# Minibinder variants against a DUF4065 domain-containing protein

The starting design is a 72-residue helical minibinder that rests its third and fourth helices against a DUF4065 domain-containing protein. All structures and binding effects described here are computed, not measured.

Target sequence: MRSAVEIASYIIWYCGKMKFSISNLKLQKILYFVQAEFLVNTNNPCFFEEIEAWDFGPVVPVVYRKYKVYGSSNIPTFFVDYNVKLGDAEKELVNGIVDVCADYTASELVEITHNQSPWRDNYKPKWNNVIPLNEIRDYFAED

Starting design: SLAEKLFSPEDIETLRSILADYKAGDDAWKKKAKALFEKNAGNPEVAKVLAEFFAALEQGNYKDKRKELLGD

Backbone model:
């Protein structure tokens, strides 16, 4: 099973390739949407770590801690190599999410997640509740 | 300069070398930048300044950050 840290490294690398900027906050929102995409399109999670409902939307805590040294600044993408095993079809799923998110600021993505039931139903200030995968899948699978 | 407050003379020379390689289109600046960041990752203030500068180099919008950091 893939770790979220490995997937995050791929996302940052891809942003560098496409000349998209990326901060820790934006990375967390992209990880959430990538996980949702995999749950809907493959019936399996992309990564095994849980996603928590924080003040600024869904967060994968282990990834947040890894990149907190950058604060609110963009992450220099050339700092990051990736070594995650993703097939071509899986890379296209990740790349598609990153491409769409490139059109949004981190704050806009946060606002989007605040208006969706997976975060809204699980968020309580300072509780860091886990967002259950079934709630993510069910929300994004809706017609 | 802010660099004189945060960095040793050796690290300032490294910053100058990184910028020279960058301006020459020599991708060697990236390996030097990563190494300098890793050397200083234990100091949050320095690490943040370096991350901001190197992200600005990567994006091509570095001139304000250069003046702030190096004074030129």
């Amino acid at each position: 099973m893939r770790s979220a840290v490995e997937i995050a490294s791929y996302i940052i690398w891809y942003c560098g390739k496409m000349k998209f900027s990326i901060s820790n906050l934006k990375l967390q929102k992209i990880l959430y949407f990538v996980q949702a995409e995999f749950l809907v399109n493959t019936n399996n999670p992309c990564f095994f770590e849980e996603i928590e409902a924080w003040d600024f939307g869904p967060v994968v805590p282990v990834v947040y801690r890894k990149y907190k040294v950058y604060g609110s600044s963009n992450i220099p993408t050339f700092f990051v190599d990736y070594n995650v095993k993703l097939g071509d079809a899986e890379k296209e799923l990740v790349n598609g999410i990153v491409d769409v998110c490139a059109d949004y600021t981190a704050s806009e993505l946060v606002e989007i997640t605040h208006n969706q039931s997976p975060w809204r139903d699980n968020y309580k200030p300072k509780w860091n509740n886990v967002i259950p995968l079934n709630e993510i899948r069910d929300y994004f699978a809706e017609d | 300069s802010l660099a004189e407050k945060l960095f040793s003379p050796e690290d300032i020379e490294t910053l100058r070398s990184i910028l020279a390689d960058y301006k020459a289109g020599d991708d060697a600046w990236k390996k030097k930048a990563k190494a300098l960041f890793e050397k200083n990752a234990g100091n949050p203030e320095v690490a943040k300044v370096l991350a901001e500068f190197f992200a600005a180099l990567e994006q091509g919008n570095y001139k304000d950050k250069r003046k702030e950091l190096l004074g030129d």

On binder helix 3, W29, K30 and A33 gather around the target's F78. K34 lies along target F79 and hydrogen-bonds to its backbone, while F37 meets target V69, Y70 and F79.

On helix 4, A51 sits against target Y70, F54 against P76 and F79, and A55 against N74 and P76. E52 hydrogen-bonds to target S73. E58 lies against target T77 and F78, bonding to both the side chain and backbone of T77.

## R66→Q

With R66→Q, predicted affinity increases. This helix 5 position has no steady target contact as either arginine or glutamine, so the interface does not explain the gain. The mutation is carried forward.

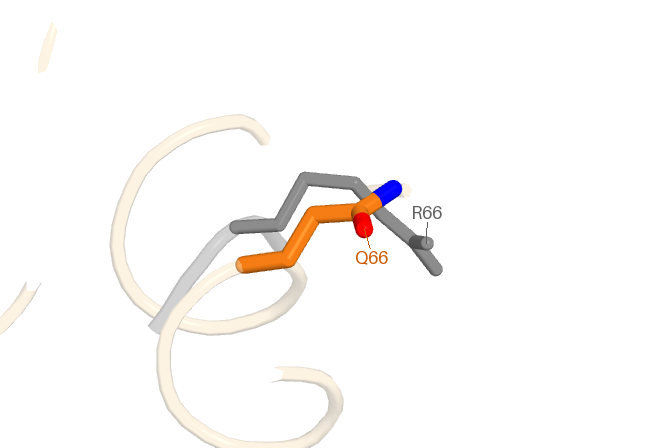
R66→Q, with no target residue near enough to draw; close-ups show old side chains in gray, new ones in orange and target residues in blue. Here and below, any dashes link polar atoms that lie close in one sampled model; the discussion ignores those that don't recur across predictions.

## F37→V

F37→V scores far below the best design so far and cannot be placed reliably on the target. The phenylalanine ring spans target V69, Y70 and F79, and valine is probably too short to bridge them. F37 stays.

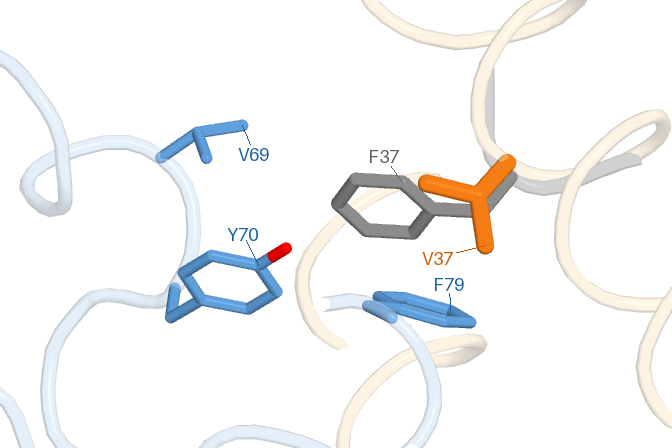
F37→V overlaid on the earlier pose, with target V69, Y70 and F79.

## A33→Y/A47→W

The pair A33→Y/A47→W underperforms badly in silico, leaving the binding mode uncertain. Binder A33 lies against target F78, and A47 only grazes V69. Either large ring could crowd the interface, but their effects cannot be separated. Both alanines are kept.

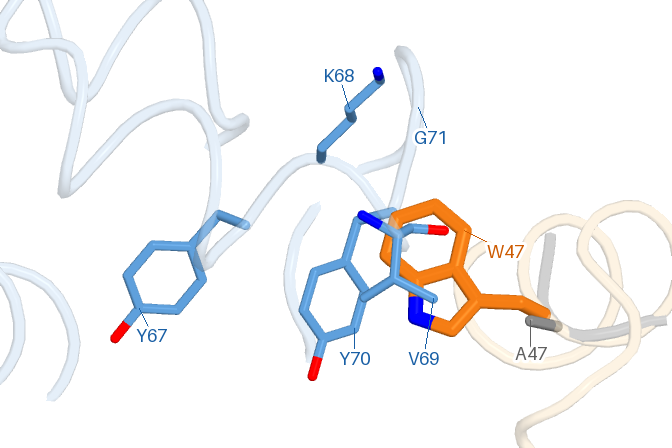
A47→W overlaid on the earlier pose, beside target Y67 through G71.

## K30→E/A41→Q

Predicted affinity decreases sharply for K30→E/A41→Q, which has no dependable docked structure. Binder K30 lies against target F78, where glutamate would offer a shorter chain and the opposite charge. A41, in a loop, only brushes target V69. Either mutation could be responsible, and neither is kept.

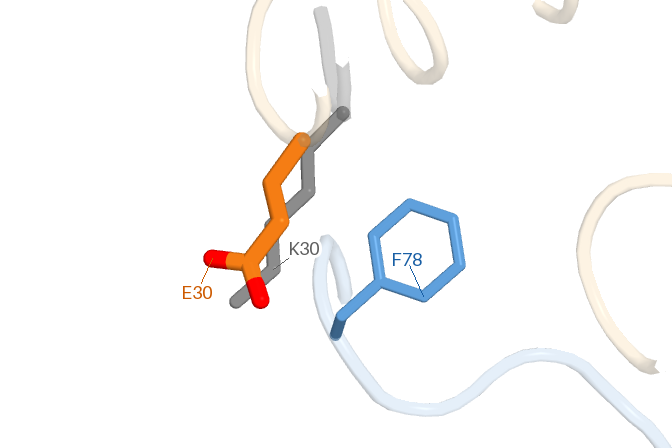
K30→E beside target F78.

## F54→Y/Q59→E

F54→Y/Q59→E scores well below the best design so far, and its placement is unresolved. Tyrosine adds a hydroxyl to a ring that rests on target P76, possibly burying a polar group without a partner. Glutamate adds charge where binder Q59 skims target S21 and N74. The pair is dropped with the cause unsettled.

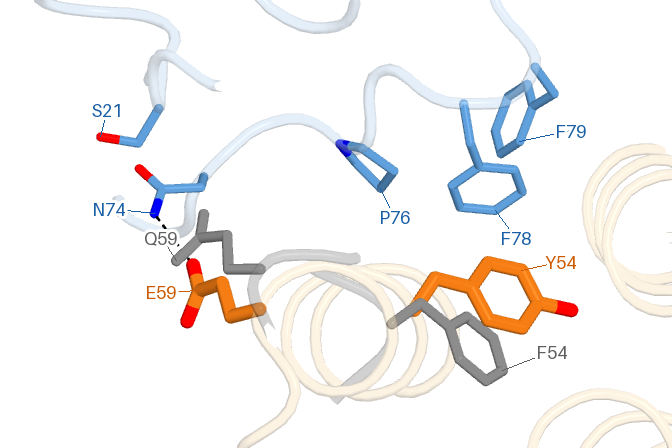
F54→Y/Q59→E with target S21, N74, P76, F78 and F79.

## K34→Y

K34→Y causes a large decrease in predicted affinity, with no trustworthy pose. Lysine can lay its flexible carbon chain along target F79 while also bonding to that residue's backbone. A rigid ring probably cannot do both, and K34 is retained.

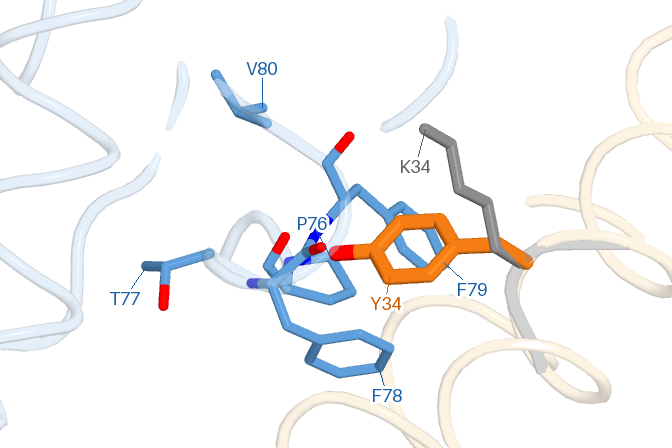
K34→Y overlaid on the earlier pose, near target P76 through V80.

## A51→W

In silico, A51→W underperforms by a wide margin and fails to dock convincingly. Alanine's methyl group already reaches target Y70, which suggests there is no room for an indole ring. A51 remains.

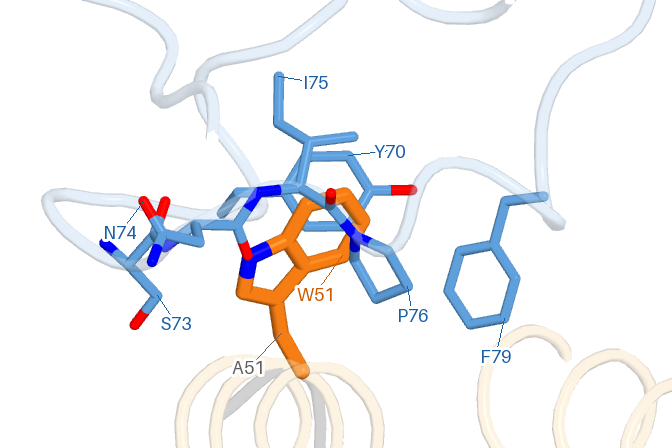
A51→W overlaid on the earlier pose, among target Y70, S73 through P76, and F79.

## F37→L

F37→L also scores far below the best design so far, without a reliable pose. Leucine is hydrophobic and longer than valine, yet it does not stand in for phenylalanine. The pocket formed by target V69, Y70 and F79 seems to need the flat aromatic ring, so F37 stays.

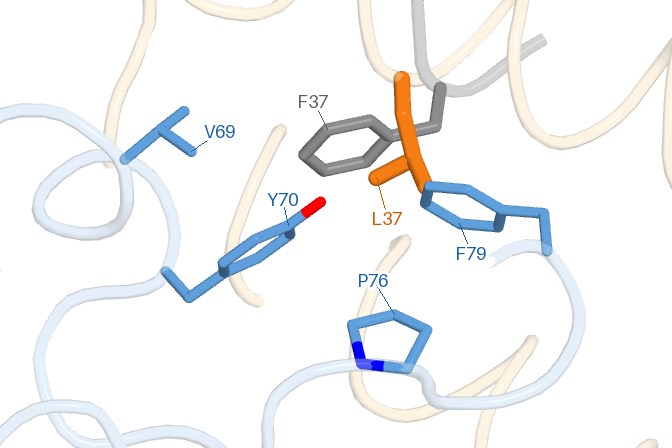
F37→L with target V69, Y70, P76 and F79.

## F37→M/E52→V

For F37→M/E52→V, predicted affinity decreases steeply and the complex is poorly defined. Methionine removes the ring from the pocket at target V69, Y70 and F79, and valine cannot make E52's hydrogen bond to target S73. Given the single mutations at 37, the ring's loss may be enough to explain this. Neither change is kept.

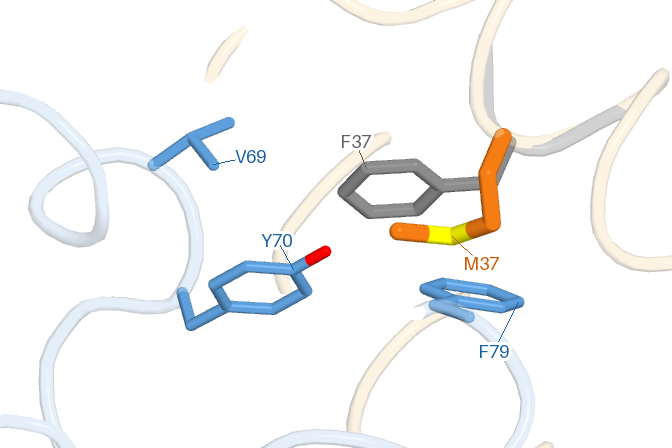
F37→M overlaid on the earlier pose, facing target V69, Y70 and F79.

## F37→Y/E52→K

F37→Y/E52→K heavily underperforms in silico, again with uncertain placement. Tyrosine keeps the ring but brings a hydroxyl into a largely nonpolar pocket. Lysine replaces an acceptor for the target's S73 hydroxyl with a longer, positive side chain. The pair is discarded, though it does not show that tyrosine alone is harmful.

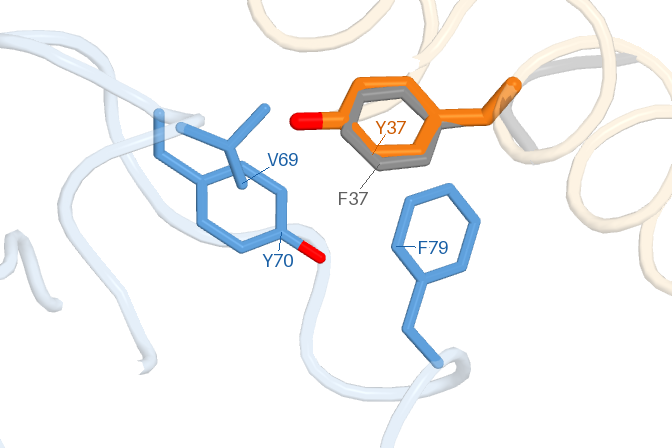
F37→Y overlaid on the earlier pose, facing target V69, Y70 and F79.

## K34→V

K34→V scores much lower than the best design so far and yields no credible binding mode. Valine has little of lysine's reach along target F79 and no side-chain donor for its backbone. Together with the tyrosine variant, this suggests that the position needs a long, flexible donor. K34 stays.

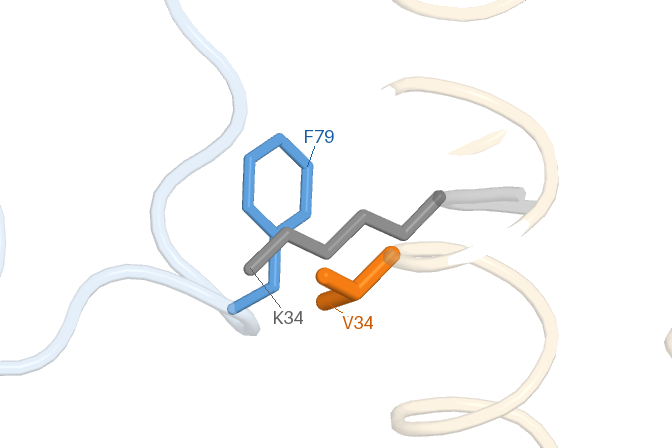
K34→V beside target F79.

## K30→L/A51→Y

A large decrease in predicted affinity follows K30→L/A51→Y, whose pose is unreliable. Leucine alters the contact with target F78, while tyrosine puts a ring where alanine meets target Y70. Crowding at 51 would fit the tryptophan result, but leucine's share is unknown. Both are dropped.

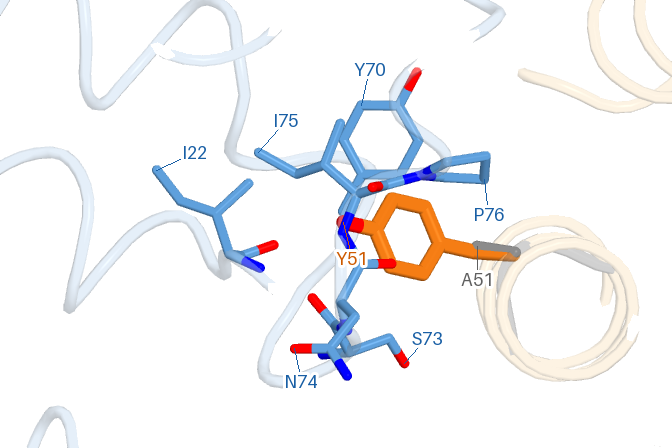
A51→Y overlaid on the earlier pose, with target I22, Y70 and S73 through P76.

## K48→S/E52→D

K48→S/E52→D scores far above the best design so far. Binder K48 only grazes target S72 and S73, whereas S48 hydrogen-bonds to S73 through both side-chain and backbone interactions. D52 gives up glutamate's bond to S73 and now just brushes it, and binder A51 gains contact with target P76.

The shorter side chains may let helix 4 settle closer to this target loop. Neither mutation is tested alone, so they share the credit, and both are carried forward.

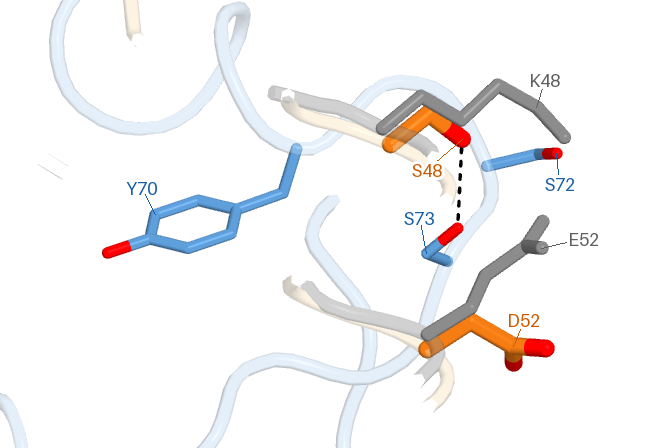
K48→S/E52→D with target Y70, S72 and S73.

## K30→M/A51→W

Against the updated design, K30→M/A51→W underperforms severely in silico and has no clear pose. Binder A51 now touches both Y70 and P76 of the target, so tryptophan probably still lacks room. That leaves the effect of methionine beside target F78 unknown. Neither mutation is kept.

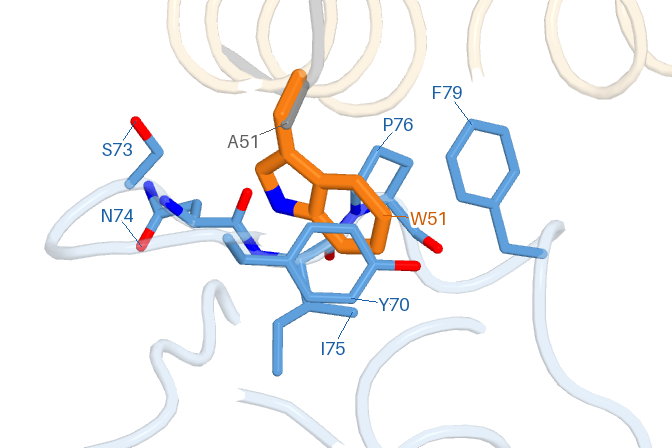
A51→W overlaid on the earlier pose, with target Y70, S73 through P76, and F79.

## A55→V

Predicted affinity increases with A55→V. Valine meets the same target residues as alanine, N74 and P76, and its extra methyl groups probably fill the space against them more fully. Nearby, binder D52 gains a hydrogen bond to target S73 and binder Q59 gains one to S21, while S48 loses its backbone bond to S73. V55 is carried forward.

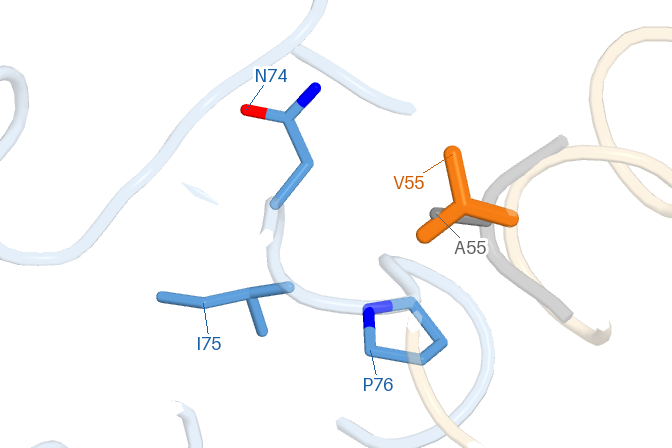
A55→V against target N74, I75 and P76.

## Q59→Y

Q59→Y scores far below the best design so far. Glutamine hydrogen-bonds to target S21, and tyrosine instead bonds to the backbone of F20 and S21. These contacts do not explain the drop, and they show that new hydrogen bonds need not improve a design. Q59 stays.

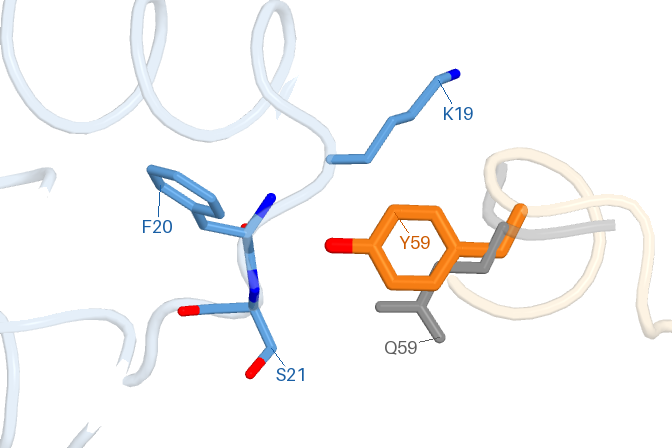
Q59→Y near target K19, F20 and S21.

## D52→I/F54→Y

With D52→I/F54→Y, predicted affinity decreases greatly and the docking becomes uncertain. Isoleucine cannot keep aspartate's bond to target S73, and tyrosine adds a hydroxyl where binder F54 nestles among target P76, F78 and F79. Both variants containing Y54 fare poorly, but each carries another mutation. The pair is dropped.

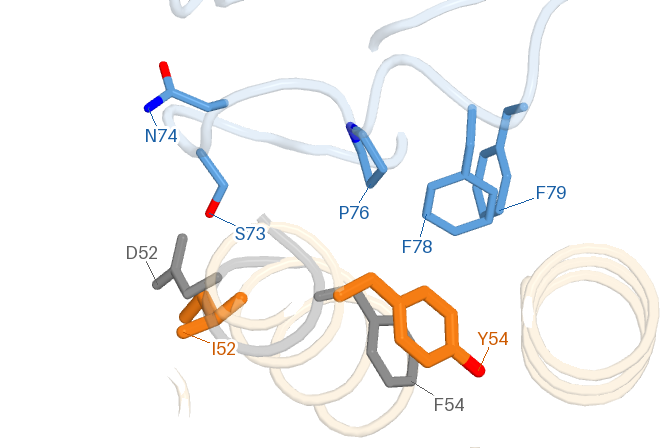
D52→I/F54→Y with target S73, N74, P76, F78 and F79.

## K30→Y

On its own, K30→Y strongly underperforms in silico and leaves no dependable pose. A ring might seem a good partner for target F78, but lysine's flexible chain and positive charge apparently suit it better. This fits the glutamate, leucine and methionine variants, although those carry other mutations. K30 is kept.

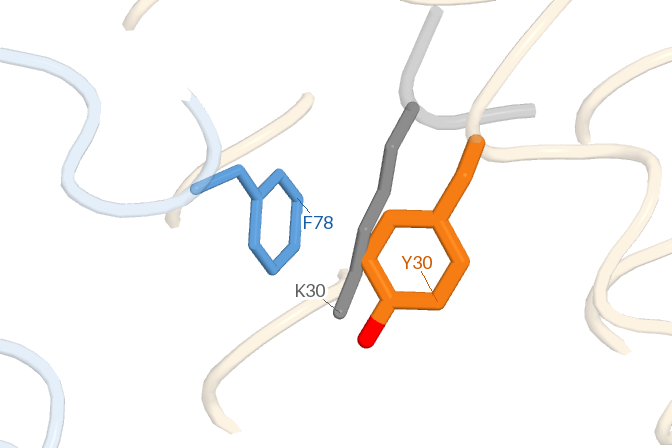
K30→Y beside target F78.

## The final design

The best design overall carries K48→S/E52→D/A55→V/R66→Q. It scores far above the starting design, and its interface is predicted with confidence.

Final design: SLAEKLFSPEDIETLRSILADYKAGDDAWKKKAKALFEKNAGNPEVASVLADFFVALEQGNYKDKQKELLGD

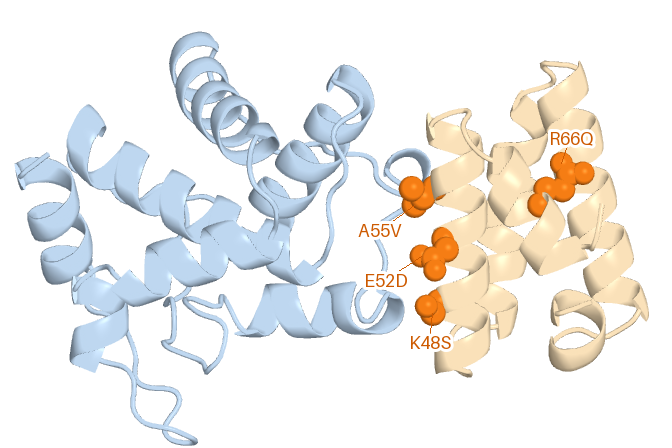
The final complex, with the target in pale blue, the binder in pale orange and side chains that differ from the start as orange spheres.

## What the target wants from a binder

The predictions favor a close fit around the target's V69, Y70, P76, F78 and F79. On helix 3, that means phenylalanine at 37 and lysines at 30 and 34, each supported by single mutations. Binder W29, A33, F54 and E58 also line this patch, with E58 bonding to target T77 and the F78 backbone, though none is tested alone.

Along helix 4, the predictions favor modest side chains: serine at 48 together with aspartate at 52 for target S73, alanine at 51 against Y70 and P76, and valine at 55 against N74 and P76. Glutamine suits 59, beside target S21. Away from the interface, glutamine at 66 is favored for reasons the contacts do not reveal.

The computed results argue against aliphatic replacements for F37, valine at 34, and new aromatic rings at 30, 34, 51 or 59. Tyrosine at 37 or 54, rings at 33 or 47, and nonpolar or positive residues at 52 also look unfavorable, but that evidence comes only from paired mutations.